The target is the Mu-like prophage protein gp16 from Desulfovibrio, possibly a single domain of it.

Target sequence: MSGKQPDPFRKGLIASVKIAQKDMALDDATYRDLLQSVTGYDSAAKCTVPQLKAMLAEFRAKGWTPRPRRPKAVPPELRPLHGKIAALCVAVGRPIAYADAIIRRQSKNSAELGTADRAQLTACVAALVRQQARETGG

Starting minibinder sequence: DNVLEVDLNMSPEEIKREIESFLEGAKMLVVDNGRVSFQISPPNYFWVFREGGKFVVRHRVYESYVFDTFREVRRFLRRKVREILR

In silico complex, binder last:
């Protein structure tokens, strides 16, 4: 028996099939019947990459249009802090990735810019303000 | 010999070079953590990267778009940046 290797491409296709099912409002029974007819399996997890691509093509033929996915929502009350961080990065001459790295370091990789809470964003602002102050002092 | 077909083999550095070549308003382009990041104007920063054999474009941290080809990414970025700078 061979070991199973992770395949992020295949996992991405499985996620796309699940998104398409949701977008098309298919109940599970209808979805499983369609998947079985297209691929021979009633579970996307059992499908090969070509079978998953065939399933997505079938969804497109039935009128599915892939739509932009949203990342997890950032609460609207936190968005001004994100704007402030972006402006501070420009002011200190650093890319936005610099702020992302600050948050990753301060949180020991448990957060990044898109998942940071208010305290983490505020600490990042403080770090950037200190950076800005050092540069104007010099 | 199709020298224009580069999508499946693009590294982050190649993505960065491509974006530099067509997107004049992009500032501070770097590769970080396997992702190309750049800014147009605050708060409009972007990430471009590959995930699961597709291209992902993230505008700020609130919007994520998925494309099969880099040609689609290029078309999207040109349109999006034009809207931002309008």
């Amino acid at each position: 028996m061979s070991g199973k290797q992770p395949d992020p491409f295949r996992k991405g296709l499985i996620a796309s099939v699940k998104i398409a099912q949701k977008d098309m409002a298919l109940d599970d029974a209808t979805y499983r019947d369609l998947l079985q007819s297209v691929t021979g399996y009633d579970s996307a997890a059992k499908c090969t990459v070509p079978q998953l691509k065939a399933m997505l093509a079938e969804f497109r033929a039935k009128g599915w249009t892939p739509r932009p996915r949203r990342p997890k929502a950032v609460p609207p009350e936190l968005r001004p802090l994100h704007g402030k961080i972006a402006a501070l990065c420009v002011a200190v001459g650093r890319p936005i990735a610099y702020a992302d790295a600050i948050i990753r370091r301060q949180s020991k990789n448990s957060a990044e810019l898109g998942t940071a809470d208010r305290a983490q964003l505020t600490a990042c602002v403080a770090a950037l303000v200190r950076q800005q102050a050092r540069e104007t002092g010099g | 010999d199709n020298v224009l077909e580069v999508d499946l083999n693009m590294s982050p550095e190649e993505i960065k070079r491509e974006i530099e070549s067509f997107l004049e308003g992009a500032k501070m382009l770097v590769v970080d953590n396997g992702r190309v990041s750049f800014q147009i104007s605050p708060p409009n920063y972007f990430w471009v990267f590959r995930e699961g054999g597709k291209f992902v474009v993230r505008h700020r941290v609130y919007e994520s778009y998925v494309f099969d080809t880099f040609r689609e990414v290029r078309r999207f970025l040109r349109r999006k940046v034009r809207e931002i700078l309008r």

All structures and outcomes here are predictions from a model, and none has been checked by experiment.

## Mutant 1: Val61 to Tyr

Changing the binder's Val61 to Tyr is predicted to be highly advantageous. The loop valine lies against the target's Val74, His82, Leu113 and Gly114. Tyrosine keeps Val74 and His82, trades the other two for Arg79, and forms a backbone-to-backbone hydrogen bond with Val74. Its binder neighbor Tyr62 leaves the target's Val74 and Arg79 for Pro71, Gly114 and a hydrogen bond to Glu112, while the binder's Tyr45 loses touch with the target's Ala86. The larger ring probably seats the whole loop better. This mutant becomes the best design so far.

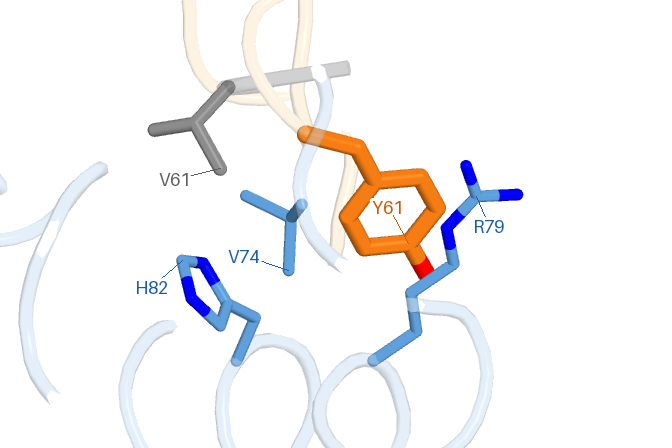
Val61 to Tyr, with the old binder laid onto the new pose, showing the old side chain in gray, the new one in orange and the target's Val74, Arg79 and His82 in blue. Here and below, any dashes link polar atoms that lie close in one sampled model; the text follows the consensus of the predictions, so the two can differ.

## Mutant 2: Tyr45 to Phe

The calculation strongly disfavors Tyr45 to Phe, in the binder's third strand. Tyrosine hydrogen-bonds to the target's His82 and rests against Ile96 and Leu113, whereas the mutant has no reliable placement on the target. Phenylalanine lacks only the hydroxyl, which suggests that the site needs a polar tip as well as a ring.

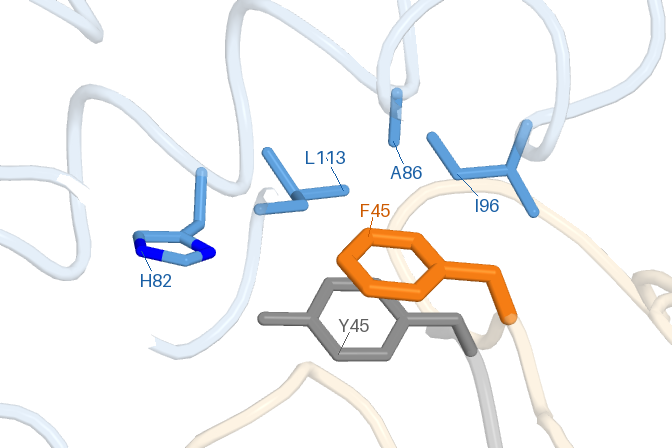
Tyr45 to Phe, with the target's His82, Ala86, Ile96 and Leu113.

## Mutant 3: Val30 to Ile

Val30 to Ile, in the binder's first strand, is predicted to be harmful. Valine sits against the target's Pro95, and isoleucine keeps that contact while also reaching Ala97. Elsewhere, the target's Ala86 gains the binder's Tyr45 but loses close contact with its Gln39, and the binder's Ser64 meets the target's Pro71. The extra carbon may nudge the sheet out of its best fit, though the contacts show no clear cause.

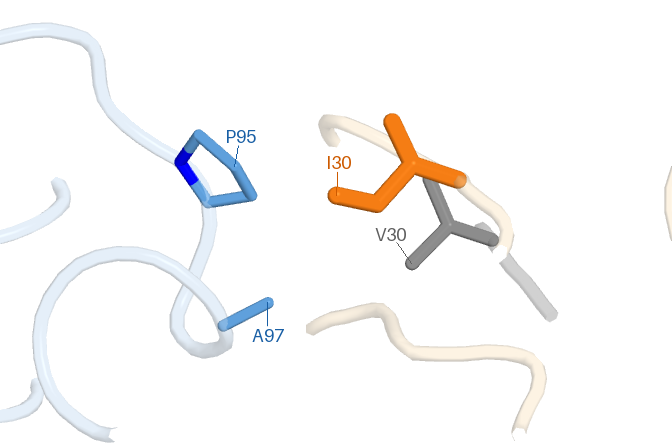
Val30 to Ile, beside the target's Pro95 and Ala97.

## Mutant 4: Asp32 to Asn

Replacing Asp32 with Asn is predicted to be very damaging. This aspartate, in the binder's first strand, touches the target's Ala97 and forms a salt bridge with Arg104, despite the like charge of Asp100 nearby. With asparagine, the model cannot position the binder with confidence. The two side chains are almost the same shape, so the lost negative charge is the likely cause.

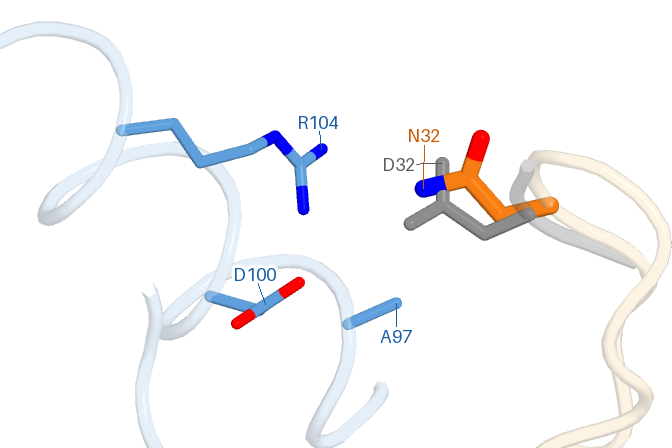
Asp32 to Asn, laid onto the earlier design's pose, with the target's Ala97, Asp100 and Arg104.

## Mutant 5: Asp32 to Pro

Asp32 to Pro is also heavily disfavored by the calculation, and it leaves the binding pose uncertain. Proline offers the target's Arg104 no charge to pair with. It also lacks a backbone NH and may distort the binder's strand, but the asparagine result suggests that losing the charge is enough.

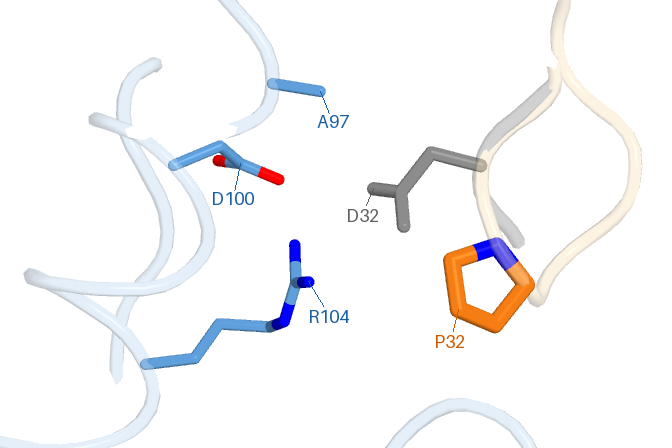
Asp32 to Pro, laid onto the earlier design's pose, near the target's Ala97, Asp100 and Arg104.

## Mutant 6: Gly52 to Arg

Gly52 to Arg is predicted to be tolerated, with essentially no change. In this binder loop, glycine only grazes the target's Thr65 and Pro66, and arginine just brushes Pro68. The position seems too peripheral for a long, charged side chain to matter. The best design so far keeps its glycine.

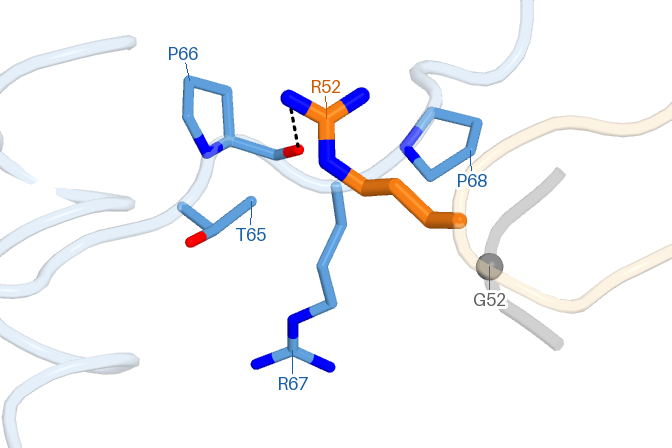
Gly52 to Arg, with the target's Thr65, Pro66, Arg67 and Pro68.

## Mutant 7: Ser37 to Thr

The calculation disfavors Ser37 to Thr, in the binder's second strand. Serine makes faint contact with the target's Ile96 and Ala97, and threonine retains only the light touch on Ala97. The binder's Tyr45 picks up the target's Ala86. There may be little room for an added methyl group, but such small changes do not explain the result well.

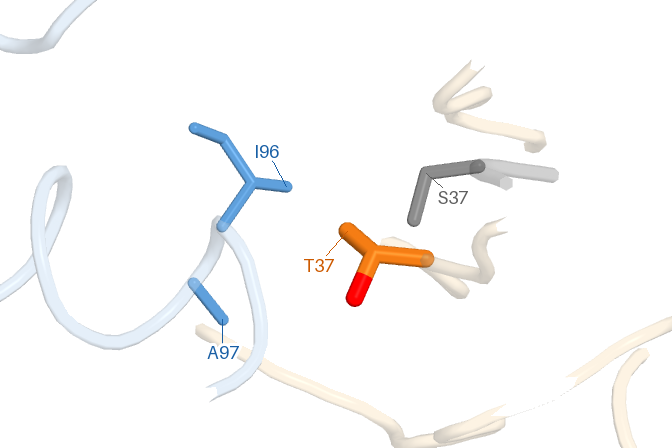
Ser37 to Thr, beside the target's Ile96 and Ala97.

## Mutant 8: Tyr62 to Leu

Turning Tyr62 into Leu is predicted to be damaging. The binder's loop tyrosine lies against the target's Pro71, Glu112 and Gly114 and hydrogen-bonds to Glu112, while leucine merely skims Ala73. The binder's Gln39 also loses its hydrogen bond to the backbone of the target's Ala86, although Tyr45 gains contact with that alanine. Leucine probably lacks both the reach and the polar end that this patch suits.

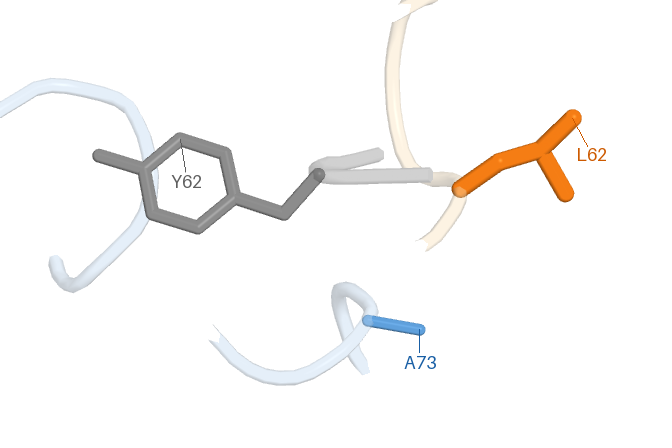
Tyr62 to Leu, with the old binder laid onto the new pose and the target's Ala73 drawn.

## Mutant 9: Arg35 to His

For Arg35 to His, the predicted harm is large. From the binder's second strand, arginine forms salt bridges with the target's Asp100 and Glu112, even with the positive Arg104 close by. Histidine makes no lasting contact with the target, and the pose shifts. Shorter and mostly neutral, it is presumably unable to engage these acidic residues.

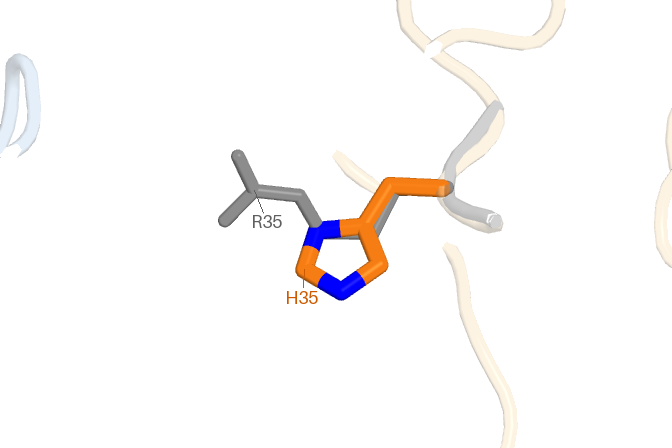
Arg35 to His, with the old binder laid onto the new pose and no target residue near enough to draw.

## Mutant 10: Arg35 to Tyr

Arg35 to Tyr is predicted to be very harmful too. The salt bridges to the target's Asp100 and Glu112 disappear, and tyrosine finds no steady partner. As the binder moves, its Met28 gains the target's Val90, but its Glu51 leaves the target's Pro68 and its Tyr62 loses the hydrogen bond to Glu112. Bulk and a hydroxyl appear to be no substitute for positive charge.

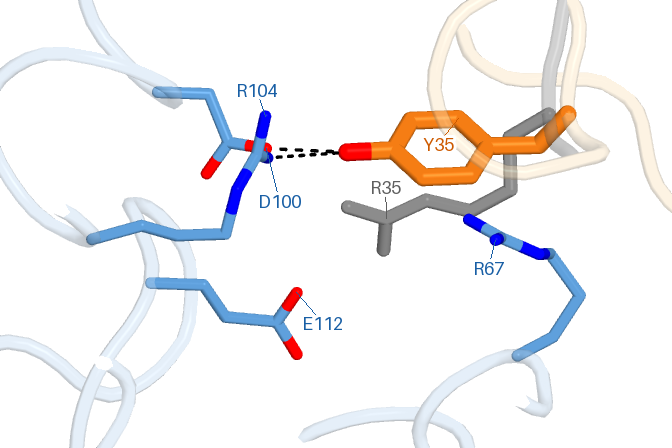
Arg35 to Tyr, with the old binder laid onto the new pose, and the target's Arg67, Asp100, Arg104 and Glu112.

## Mutant 11: Asp32 to Lys

The binder's Asp32 to Lys is strongly disfavored by the calculation. Lysine might in principle pair with the target's Asp100, but it also puts a positive charge where aspartate pairs with Arg104, and no dependable pose emerges. Together with asparagine and proline, it points to the Arg104 salt bridge as the interaction that matters here.

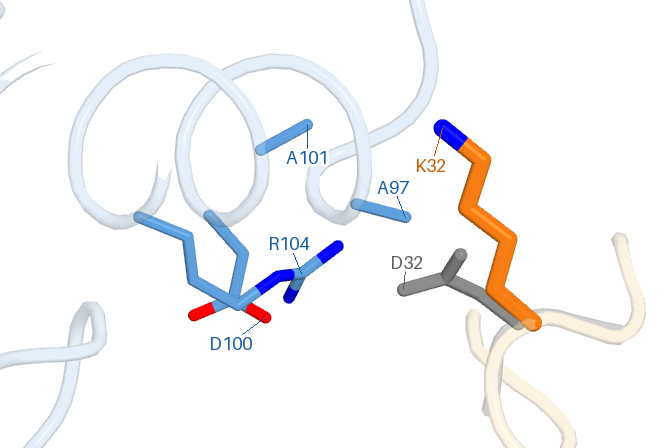
Asp32 to Lys, laid onto the earlier design's pose, with the target's Ala97, Asp100, Ala101 and Arg104.

## Mutant 12: Gln39 to Val

Gln39 to Val, in the binder's second strand, is predicted to be severely damaging. Glutamine hydrogen-bonds to the backbone of the target's Ala86 and lies against Ala86 and Ile96. With valine, the binder's placement becomes unreliable. A short, branched, nonpolar side chain may fit poorly here, though the loss of reach cannot be separated from the loss of polarity.

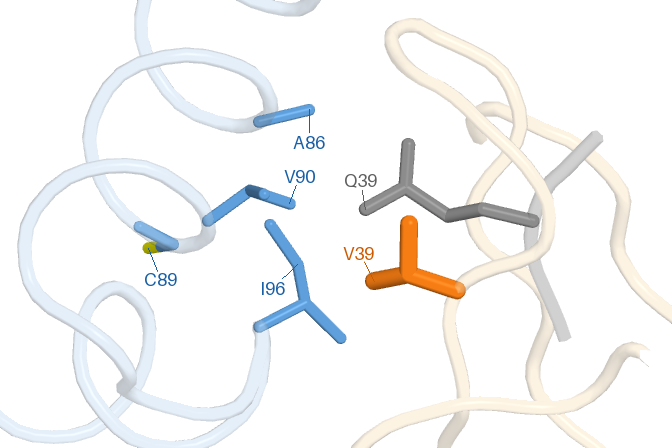
Gln39 to Val, with the target's Ala86, Cys89, Val90 and Ile96.

## Mutant 13: Phe38 to Ile

Phe38 to Ile is predicted to be harmful. In the binder's second strand, phenylalanine only brushes the target's Ile96, and isoleucine has no persistent target contact. The adjacent Gln39 gives up its hydrogen bond and its contacts with the target's Ala86 and Ile96, moving to Val90. The binder's Tyr45 and Ser64 gain the target's Ala86 and Pro71, respectively. The effect is probably indirect, with the ring helping to hold the strand in place.

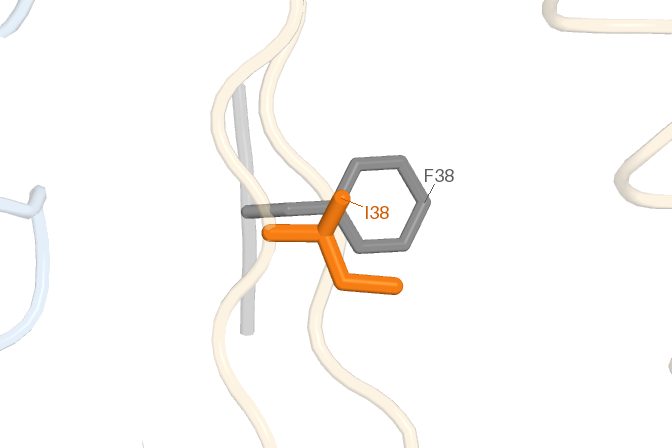
Phe38 to Ile, with no target residue close enough to draw.

## Mutant 14: Pro43 to Ile

The calculation favors Pro43 to Ile. Both residues, in a binder loop, make only glancing contact with the target's Gly83 and Ala86. The binder's Gln39 actually loses its hydrogen bond and its contacts with the target's Ala86 and Ile96, so these seem dispensable in this mutant. The contacts do not explain the gain, although removing proline may let the loop relax. The edit joins Tyr61 in the best design so far.

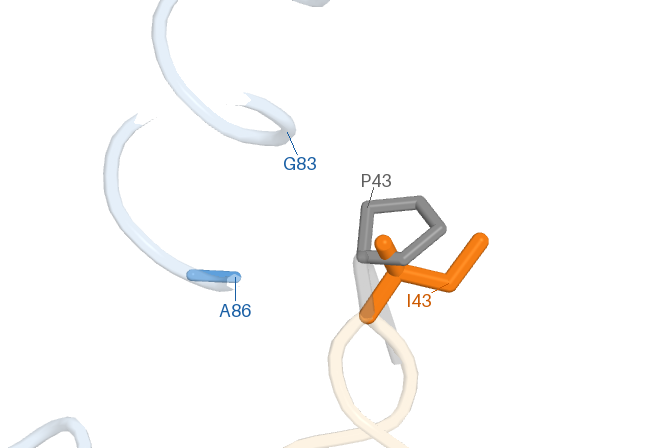
Pro43 to Ile, beside the target's Gly83 and Ala86.

## Mutant 15: Asn9 to Asp

Asn9 to Asp, in the binder's first helix, is predicted to do substantial damage. Neither residue stays in contact with the target, yet the pose shifts. The binder's Tyr62 loses the target's Thr115 and Glu112, including the hydrogen bond to the latter. The new charge may disturb the binder's own structure, but no direct contact accounts for the effect.

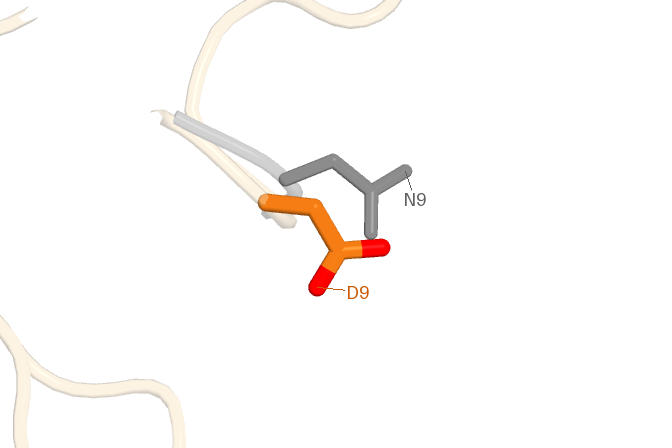
Asn9 to Asp, with the old binder laid onto the new pose and no target residue within drawing range.

## Mutant 16: Arg35 to Glu

The calculation weighs heavily against Arg35 to Glu. In the best design so far, this binder arginine forms a salt bridge with the target's Glu112. Glutamate would turn that attraction into repulsion, and the model finds no trustworthy pose. As with histidine and tyrosine, the missing positive charge is the likeliest explanation.

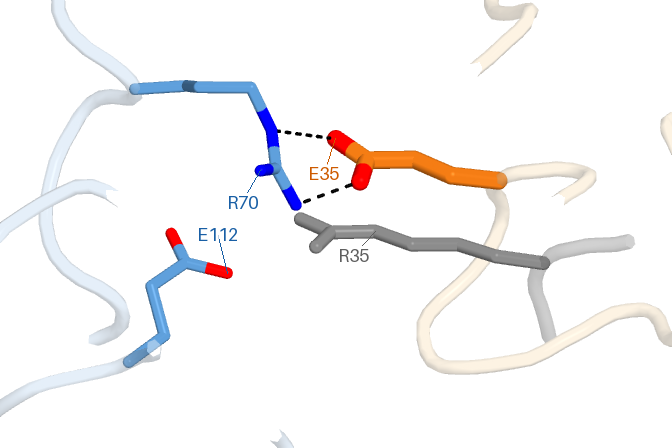
Arg35 to Glu, with the target's Arg70 and Glu112.

## Mutant 17: Trp47 to Phe

Trp47 to Phe, in the binder's third strand, is predicted to be helpful. Phenylalanine rests against the target's Ile96 and Leu113, just as tryptophan does, and the binder's Arg58 gains a salt bridge with the target's Glu112. The smaller ring seems to cover the hydrophobic patch adequately and may leave room for that arginine to approach. The edit is kept.

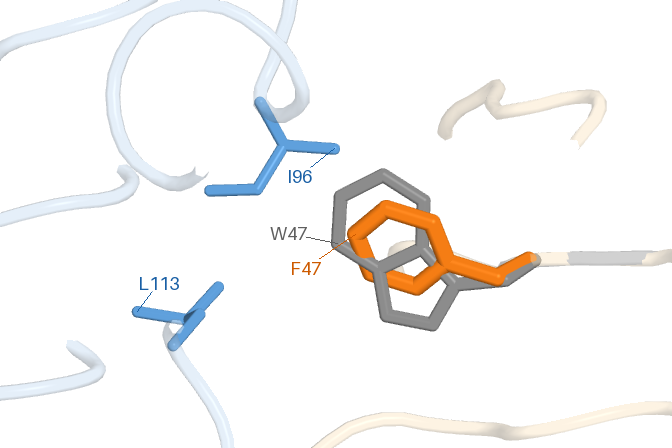
Trp47 to Phe, with the old binder laid onto the new pose, and the target's Ile96 and Leu113.

## The final design

The best design overall combines Val61 to Tyr, Pro43 to Ile and Trp47 to Phe. The calculation favors it over the starting design by a wide margin and models its interface with confidence.

Final sequence: DNVLEVDLNMSPEEIKREIESFLEGAKMLVVDNGRVSFQISPINYFFVFREGGKFVVRHRYYESYVFDTFREVRRFLRRKVREILR

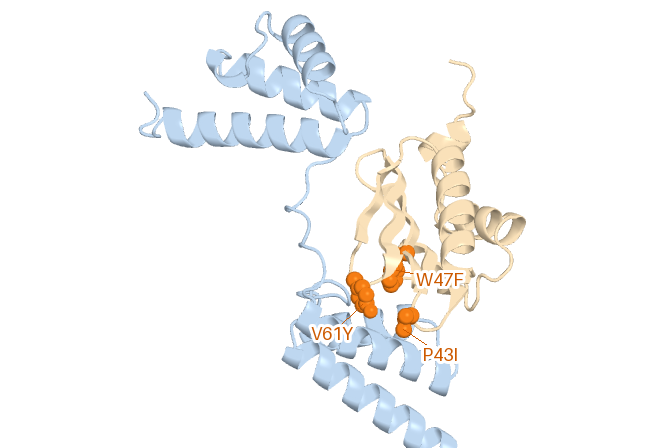
The whole final complex, with the target in pale blue, the binder in pale orange and the side chains that differ from the start as orange spheres.

## What the target wants

The predictions favor a hydrophobic contact surface held by complementary charges. The target's Arg104 calls for a negative side chain at binder position 32, supplied by Asp. Its Glu112 calls for a long, positive one at position 35, supplied by Arg, and in the final design it also pairs with the binder's Arg58.

Aromatic side chains carry much of the rest. Over the target's Ile96 and Leu113, the calculation prefers Phe to Trp at binder position 47, and Tyr to Phe at 45, where the hydroxyl can reach the target's His82. It favors Tyr at 61, against the target's Val74, Arg79 and His82, and Tyr at 62, along Pro71, Gly114 and Thr115 with a hydrogen bond to Glu112. The binder's Met28, Val30 and Pro42 add nonpolar contact along the target's stretch from Val90 to Pro95. Ile is favored over Pro at binder position 43, for unclear reasons.

The predictions argue most strongly against removing or reversing the charges at binder positions 32 and 35, removing the Tyr45 hydroxyl, or placing Val at 39 or Asp at 9. They also disfavor Leu at 62, Ile at 38, and even one extra carbon at 30 or 37. Little direct contact does not make a position safe to change: position 52 tolerates Arg, but positions 9, 37 and 38 are all sensitive.